# A nanobody against urease accessory protein UreE

The starting design is a nanobody (VHH) whose three CDR loops sit on a helical stretch and the neighboring strands of its target, urease accessory protein UreE from Alphaproteobacteria. Every structure and binding effect described here is predicted by computation, not measured.

Target: MLMIARILGASDDPDLHARLHAHEHADTREWVTLSRADLARRRMRVASDRGTEIAIALPRDTPLFDGAVLHLDAARAIVVRMEAEEWLRLRPRDTDAALRIGYHAGNLHWRARFEGDDLLVALERPRATYLDRLAAFLADGDIRLIGTGGDDETKTPARAGGRA

Starting nanobody: EVQLVESGGGLVQAGESLRLSCAASGSISSFNAVGWYRQPPGKQREGVAAIIGDDVTGYAESVKGRFAISKANAKNTVYLQMNSLRPEDTAVYYCKVTYGFREYWGQGTQVTVSS

Computed backbone of the complex, before any changes:
């Protein structure tokens, strides 16, 4: 159980940037995914996406926010992110396409989940930035976009709370 | 399945403009990608311009700043505005769409640019 009594700063803080970047590169940055309602709380017990158990007990005047750095040492960084509100749903043509798009999304460090045959990518940047990186897959017919006028049977995915 | 009909080709002089149209039988907003390709005399077909989804446009380096791709979803039509035409733009121009996992091509329209 990791105890958190203060926020170290924001993830975009210049003073923290190099250390956070090192953890991203080393795959040792962990996420605590919180809803908008959770951000109003000051006390909670949560788990990171890597299973680290965290007890948050912040002073009343210390708000949680998207990008709050909860922990940062040589072994790991733990950062708050808000639940994604929008997702891009990608359906691969076959197993080969699925492997290639999965590898591609992983290399780009996209927040992704799987639902049936589909890869879902959280839209944390403008939609166009994702489509630009998918252009060859879409133009070649390796994947299709679901829910953009061409597919009527796929439901919108449930909102991704903290994923395991 | 998807049928594409190009129009707007012809003979023009260098420096002039043409607008190509590609009418599609399906809803154009549902396509993964729509684009224009060209085949110059005696050469392989090459990409010219594309729209990926509704958001991203791309152009061949040789046409950047001179050509503009657009689409009118209500008309199920893709356009290629070609300005400042040069003799090396002479080619058969093809409309291509990707729908589902398949590519569909138009029959092509000839563009000839004289000096």

Numbering is sequential along each chain, not by an antibody scheme. In the binder's CDR2, I52, D55 and V56 lie along target residues R127 to L138. In CDR1, N32 hydrogen-bonds to the backbone of target I143, and A33 touches target A139. In CDR3, T98 also meets target A139, E103 lies near target D140, and F101 rests across target R91 to R93 and G141 to R144.

Each trial makes substitutions in the best binder so far, called the template.

## CDR1, CDR3 and the target strands

Trial 1 sets S29->I and F101->Y against the template, and the predicted advantage goes to the template. S29 has no stable contact, whereas F101 spans two target segments. The variant cannot be placed reliably, so neither substitution can be singled out.

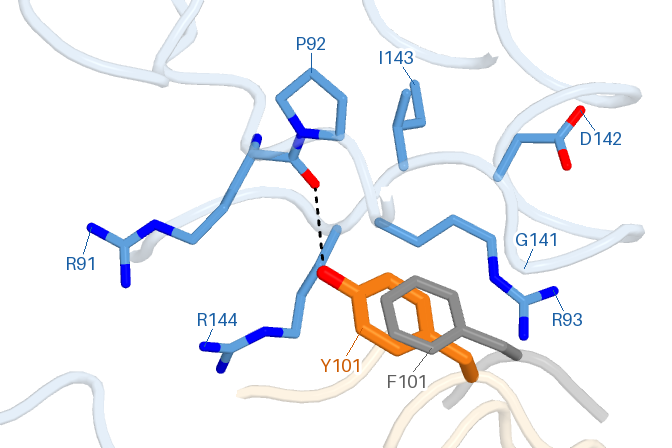
F101->Y beside target R91 to R93 and G141 to R144, with the old side chain gray, the new one orange and target residues blue. Each close-up shows one of several predicted models, with close polar atoms joined by dashes; only those that persist from model to model count as bonds in the text.

In trial 2, V56->K with F101->L likely disfavors complex formation. V56 normally lies against target A128, L131 and D132. The pair puts a charge there and removes the ring at 101, but without a dependable pose the cause stays open.

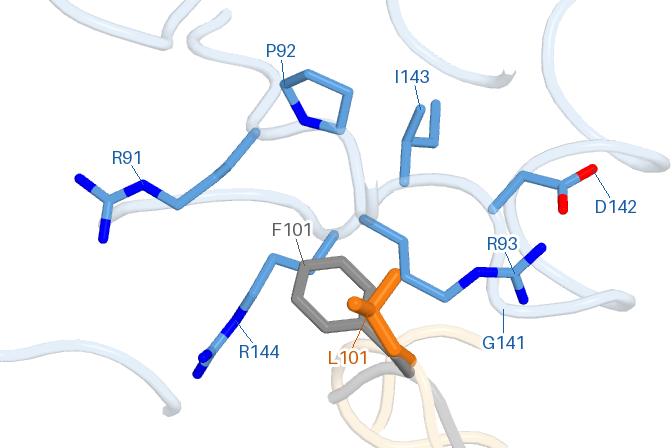
F101->L laid onto the earlier pose, near target R91 to R93 and G141 to R144.

In trial 3, S30->G improves predicted binding and enters the template. Serine has no lasting partner, and glycine only grazes target G149. Elsewhere, E103 gains packing against target D140, and D55 leaves target A128. Glycine's backbone freedom may help CDR1 settle.

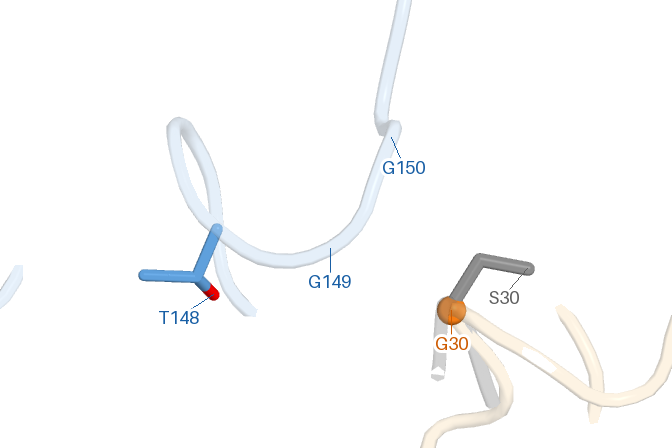
S30->G near target T148, G149 and G150.

Under G30->N and F101->T in trial 4, predicted affinity drops sharply. No trustworthy pose emerges. The pair removes the helpful glycine and replaces a broad ring with a small polar side chain, and either could contribute.

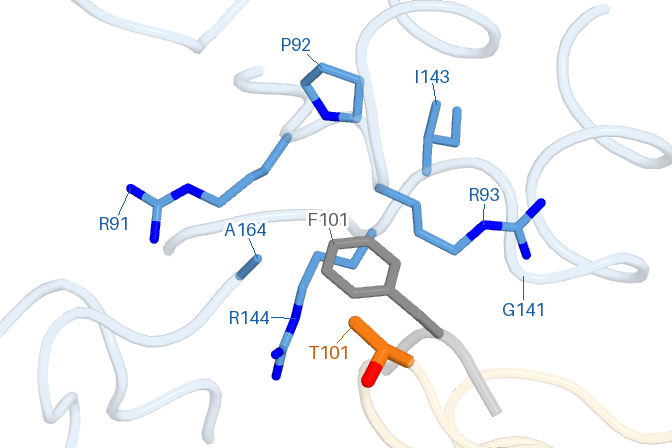
F101->T laid onto the earlier pose, near target R91 to R93, I143 and R144.

## Around target D132 and D140

Trial 5 compares G58->K and E103->Q with the template: the variant has the predicted advantage and is carried forward. Where glycine offers no contact, K58 forms a salt bridge with target D132 and touches target A135. Q103 keeps the packing on target D140, removes a like-charge pairing and hydrogen-bonds to that residue's backbone. Both plausibly suit this acidic surface, though their shares are unknown.

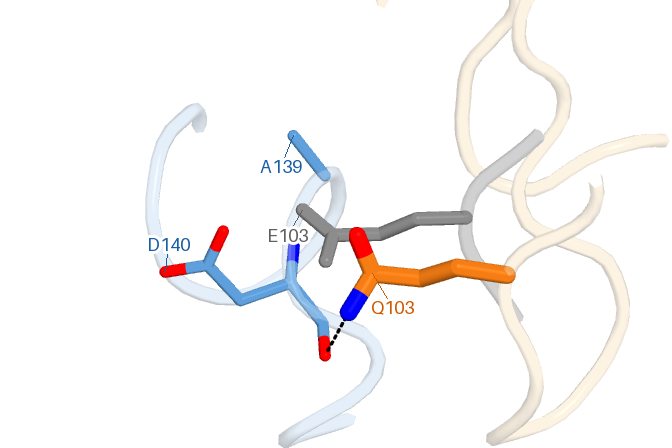
E103->Q beside target A139 and D140.

In trial 6, D54->N with Q103->V likely leaves complex formation unaffected, and the template stays. Position 54 has no steady partner either way. V103 still touches target D140 but loses the hydrogen bond, perhaps offset by a new salt bridge from binder K96 to that aspartate.

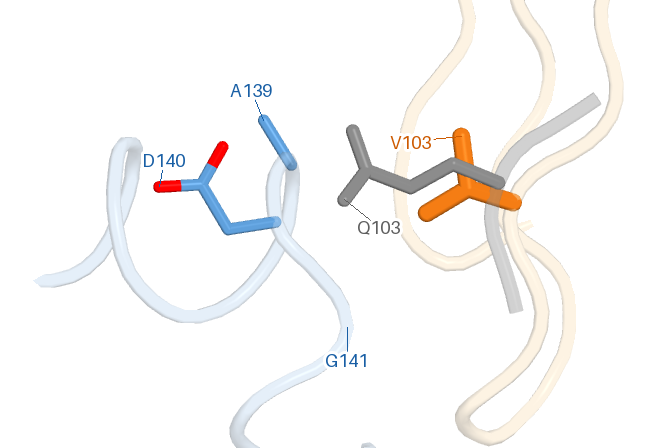
Q103->V beside target A139, D140 and G141.

## The strand around target R144

In trial 7, N32->S with F101->L weakens predicted binding. S32 loses the backbone bond to target I143 and scarcely reaches target L138. L101 keeps target R93, I143 and R144 but gives up R91 and P92. Both side chains may be too small for their sites.

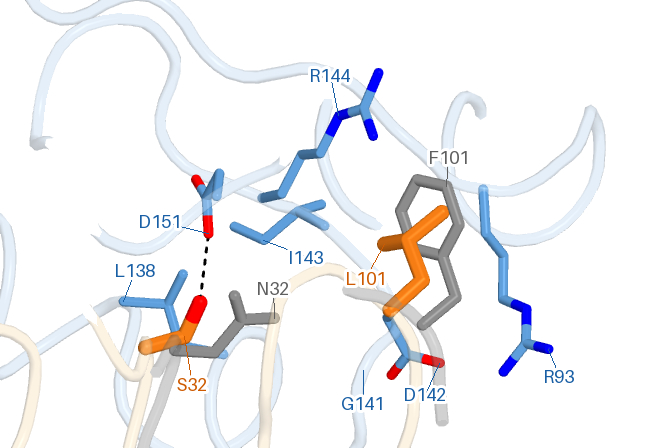
F101->L and N32->S with target R93, L138, I143 and R144.

Under N32->D and G100->N in trial 8, computed affinity goes up, and both join the template. The pose shifts: D32 keeps target L138, adds packing on target R144, and bonds to the backbone of target L145 instead of I143. N100 turns glycine's glancing contacts into a hydrogen bond with target R144. Together they seem to give this arginine more suitable polar surroundings.

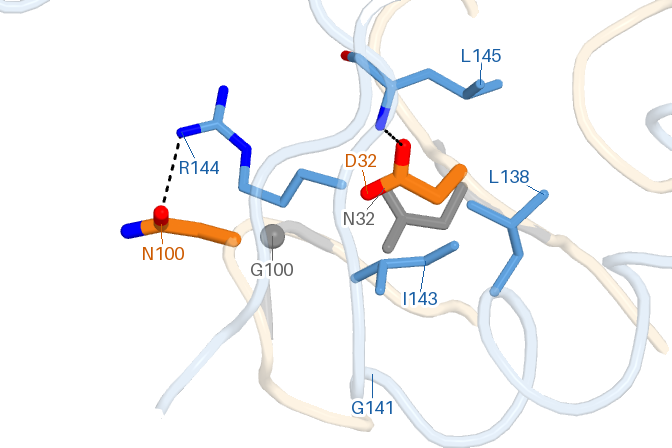
N32->D and G100->N with target L138, I143, R144 and L145.

## CDR2 and the helical face

Trial 9 tests V56->R and N100->F against the template, which keeps the predicted advantage. R56 retains valine's neighbors and gains a salt bridge to target D132. F100 trades the hydrogen bond for packing on target R144 and P157. Binder D32 pairs with target R144 but loses target L138 and L145, so the added salt bridges apparently do not repay the losses.

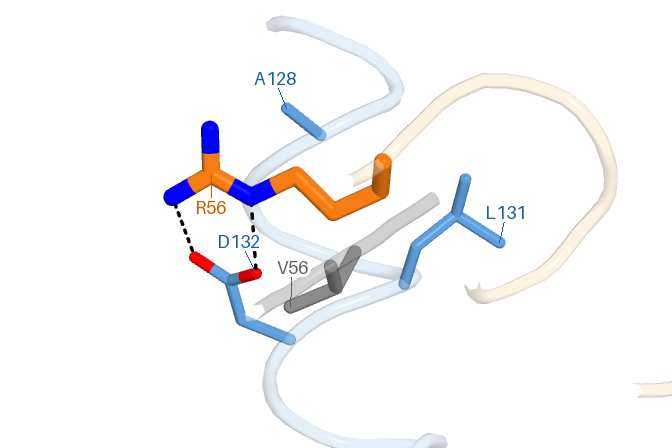
V56->R beside target A128, L131 and D132.

In trial 10, D55->W likely disfavors complex formation. Tryptophan lies against target R127, L131 and K155 but cannot keep aspartate's salt bridge to that arginine. The binder shifts, and its D32 again loses target L138 and L145. Charge pairing seems more useful here than bulk.

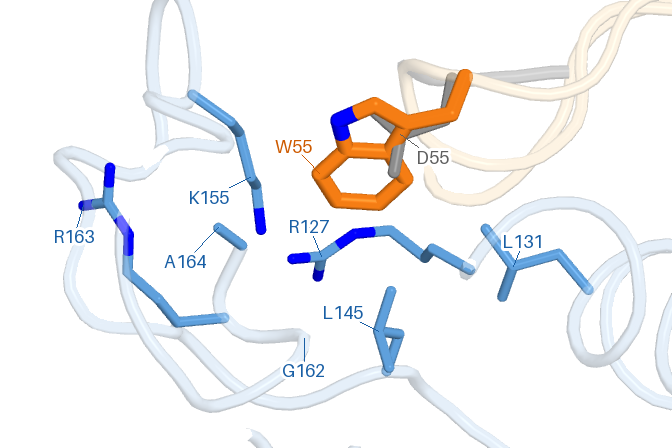
D55->W near target R127, L131 and K155, with the old binder laid onto the new pose.

In trial 11, I52->P weakens modeled binding. Proline touches target A135 and L138 as isoleucine does, but binder A33 loses target A139, and D32 loses target L138 and L145. Proline's constrained backbone may disturb how the neighboring CDR1 sits.

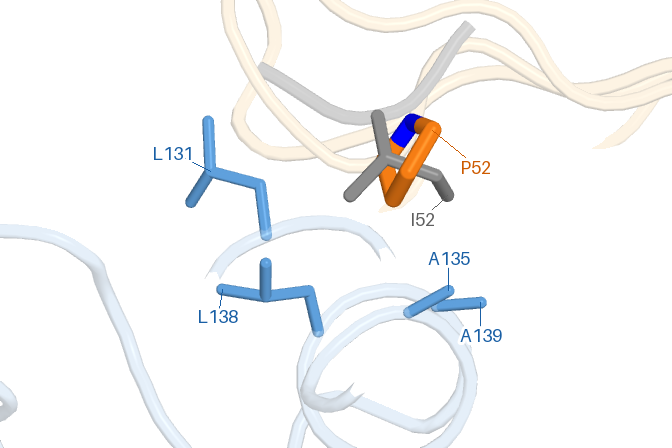
I52->P beside target L131, A135, L138 and A139.

Under I52->Y and K58->L in trial 12, expected affinity goes down. Y52 keeps isoleucine's partners, while L58 touches target D132 without a salt bridge and leaves target A135. The lost charge is a plausible cause, although tyrosine's bulk could also matter, since binder D32 and D55 both lose packing.

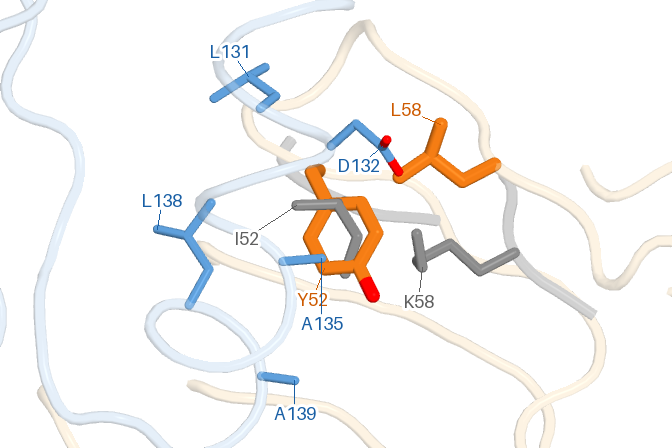
I52->Y and K58->L with target D132, A135 and L138.

## CDR3 between helix and strands

Trial 13 weighs F101->G against the template, and the prediction strongly favors the template. Packing across target R91, P92, R93, I143 and R144 dwindles to faint contact with target R93 and G141. Because this substitution comes alone, it points to the ring as a major anchor.

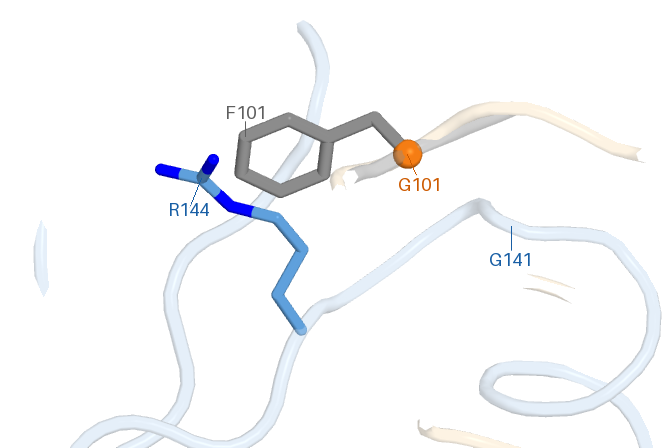
F101->G near target G141 and R144, with the old binder laid onto the new pose.

In trial 14, D32->Q with T98->H likely disfavors complex formation by a wide margin. Q32 keeps the backbone bond to target L145 but loses the charge and the contact with target L138. H98 abandons threonine's packing and hydrogen bond at target A139, bonding to the backbone of target L138 and touching G141. Either longer side chain may fit poorly.

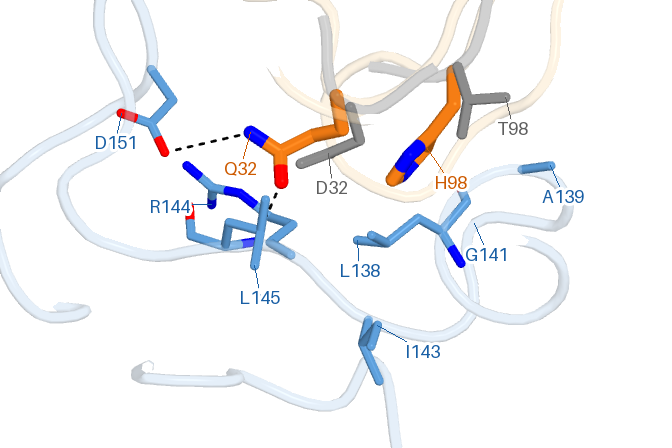
D32->Q and T98->H with target L138, A139, G141, R144 and L145.

In trial 15, F31->V, D55->E, Y99->A and F101->Y together improve predicted binding, and all are kept. Positions 31 and 99 have no steady contact before or after. E55 preserves the salt bridge to target R127 and adds packing against it. Y101 retains most of the ring contacts while hydrogen-bonding to the backbone of target R91 and, through its own backbone, to target R93. Target R144 also gains a bond from the binder's G30 backbone and a salt bridge from D32. Tyrosine appears in the unfavorable trial 1 too, so the credit belongs to the combination.

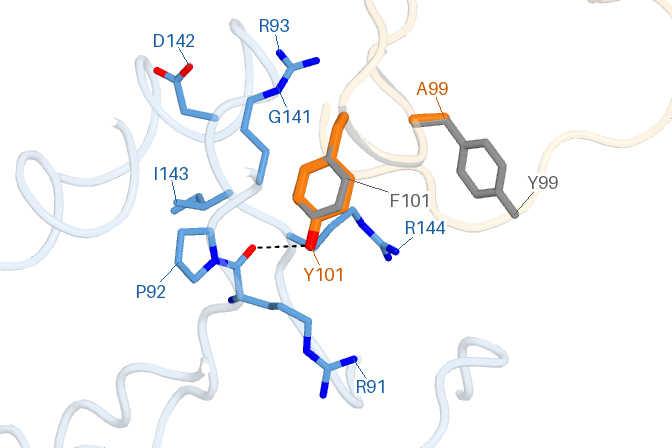
F101->Y and Y99->A with target R91 to R93 and G141 to R144.

Under G53->A and Q103->K in trial 16, predicted affinity holds steady, and neither is adopted. A53 firms up a faint contact with target L131. K103 loses the backbone bond to target D140, and G30 its bond to target R144, while binder K96 pairs with target D140. Gains and losses may cancel.

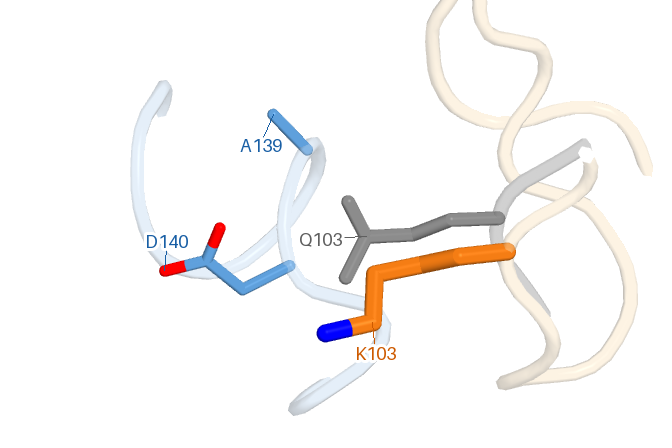
Q103->K beside target A139 and D140.

In trial 17, Y101->Q weakens computed binding. Glutamine keeps the backbone bond to target R91 but loses target P92 and I143, and target R144 loses its bond to binder G30 and salt bridge to D32. A hydrogen bond apparently cannot replace the ring's broad surface.

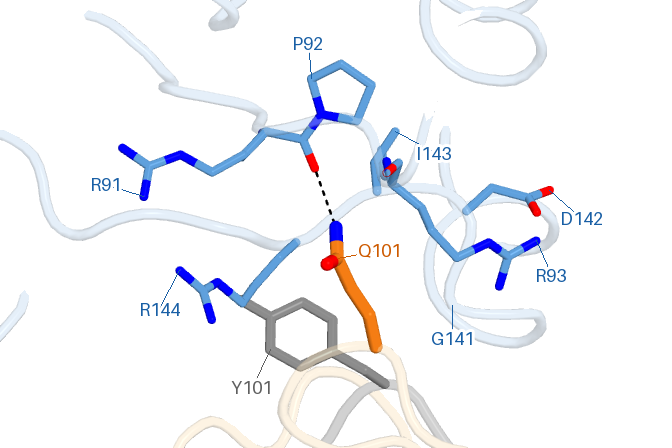
Y101->Q beside target R91 to R93 and G141 to R144.

Trial 18 sets S29->K and T98->W against the template, with a large predicted advantage to the template. K29, at a previously unengaged position, merely brushes target D151. W98 touches target L138 and A139 but loses threonine's hydrogen bond, while binder A33, I52 and E55 all lose packing. The large ring may wedge the surfaces apart, though it is not tested alone.

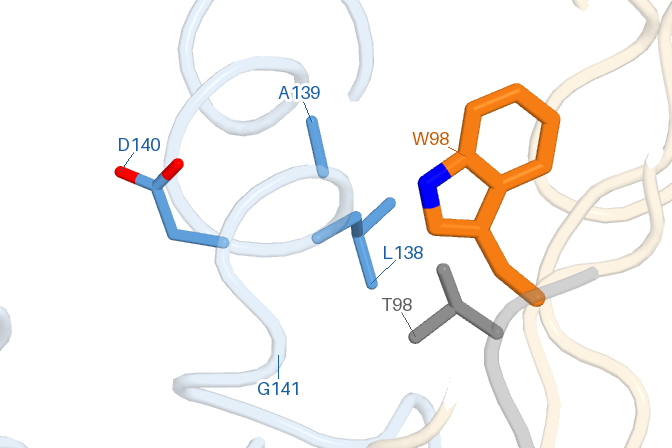
T98->W beside target L138, A139, D140 and G141.

## The whole interface

The best design comes from trial 15 and is predicted, with a confident pose, to bind far better than the start. It carries S30->G, F31->V, N32->D, D55->E, G58->K, Y99->A, G100->N, F101->Y and E103->Q.

Final nanobody: EVQLVESGGGLVQAGESLRLSCAASGSISGVDAVGWYRQPPGKQREGVAAIIGDEVTKYAESVKGRFAISKANAKNTVYLQMNSLRPEDTAVYYCKVTANYRQYWGQGTQVTVSS

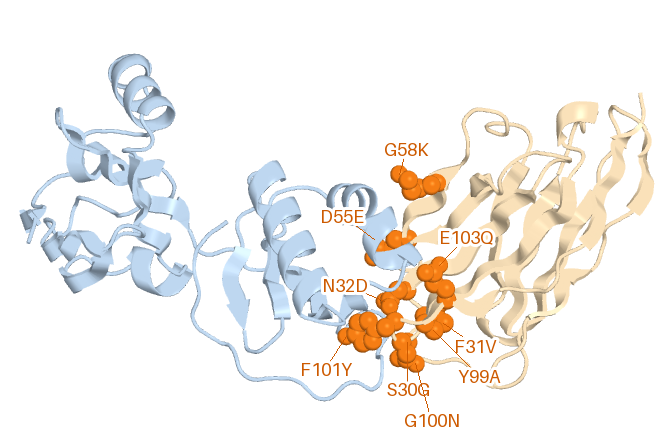
The final complex, with the target pale blue, the binder pale orange and side chains that differ from the start as orange spheres.

On the target's strands, the predictions favor an aromatic anchor at binder position 101, with flexible G30, acidic D32 and polar N100 around target R144. Along the helical face, they favor aliphatic I52 and V56, an acid at 55 for target R127, lysine at 58 for target D132, and small A33 and T98 against target A139. Position 103 appears tolerant, though an acid facing target D140 is probably best avoided.

Designs fare worse when they lose the ring at 101, put proline at 52 or tryptophan at 55, or include a bulky residue at 98. A new salt bridge is not enough by itself: several weaker predictions gain one at binder D32 while losing its hold on target L138 and L145, whereas the best design keeps all of these.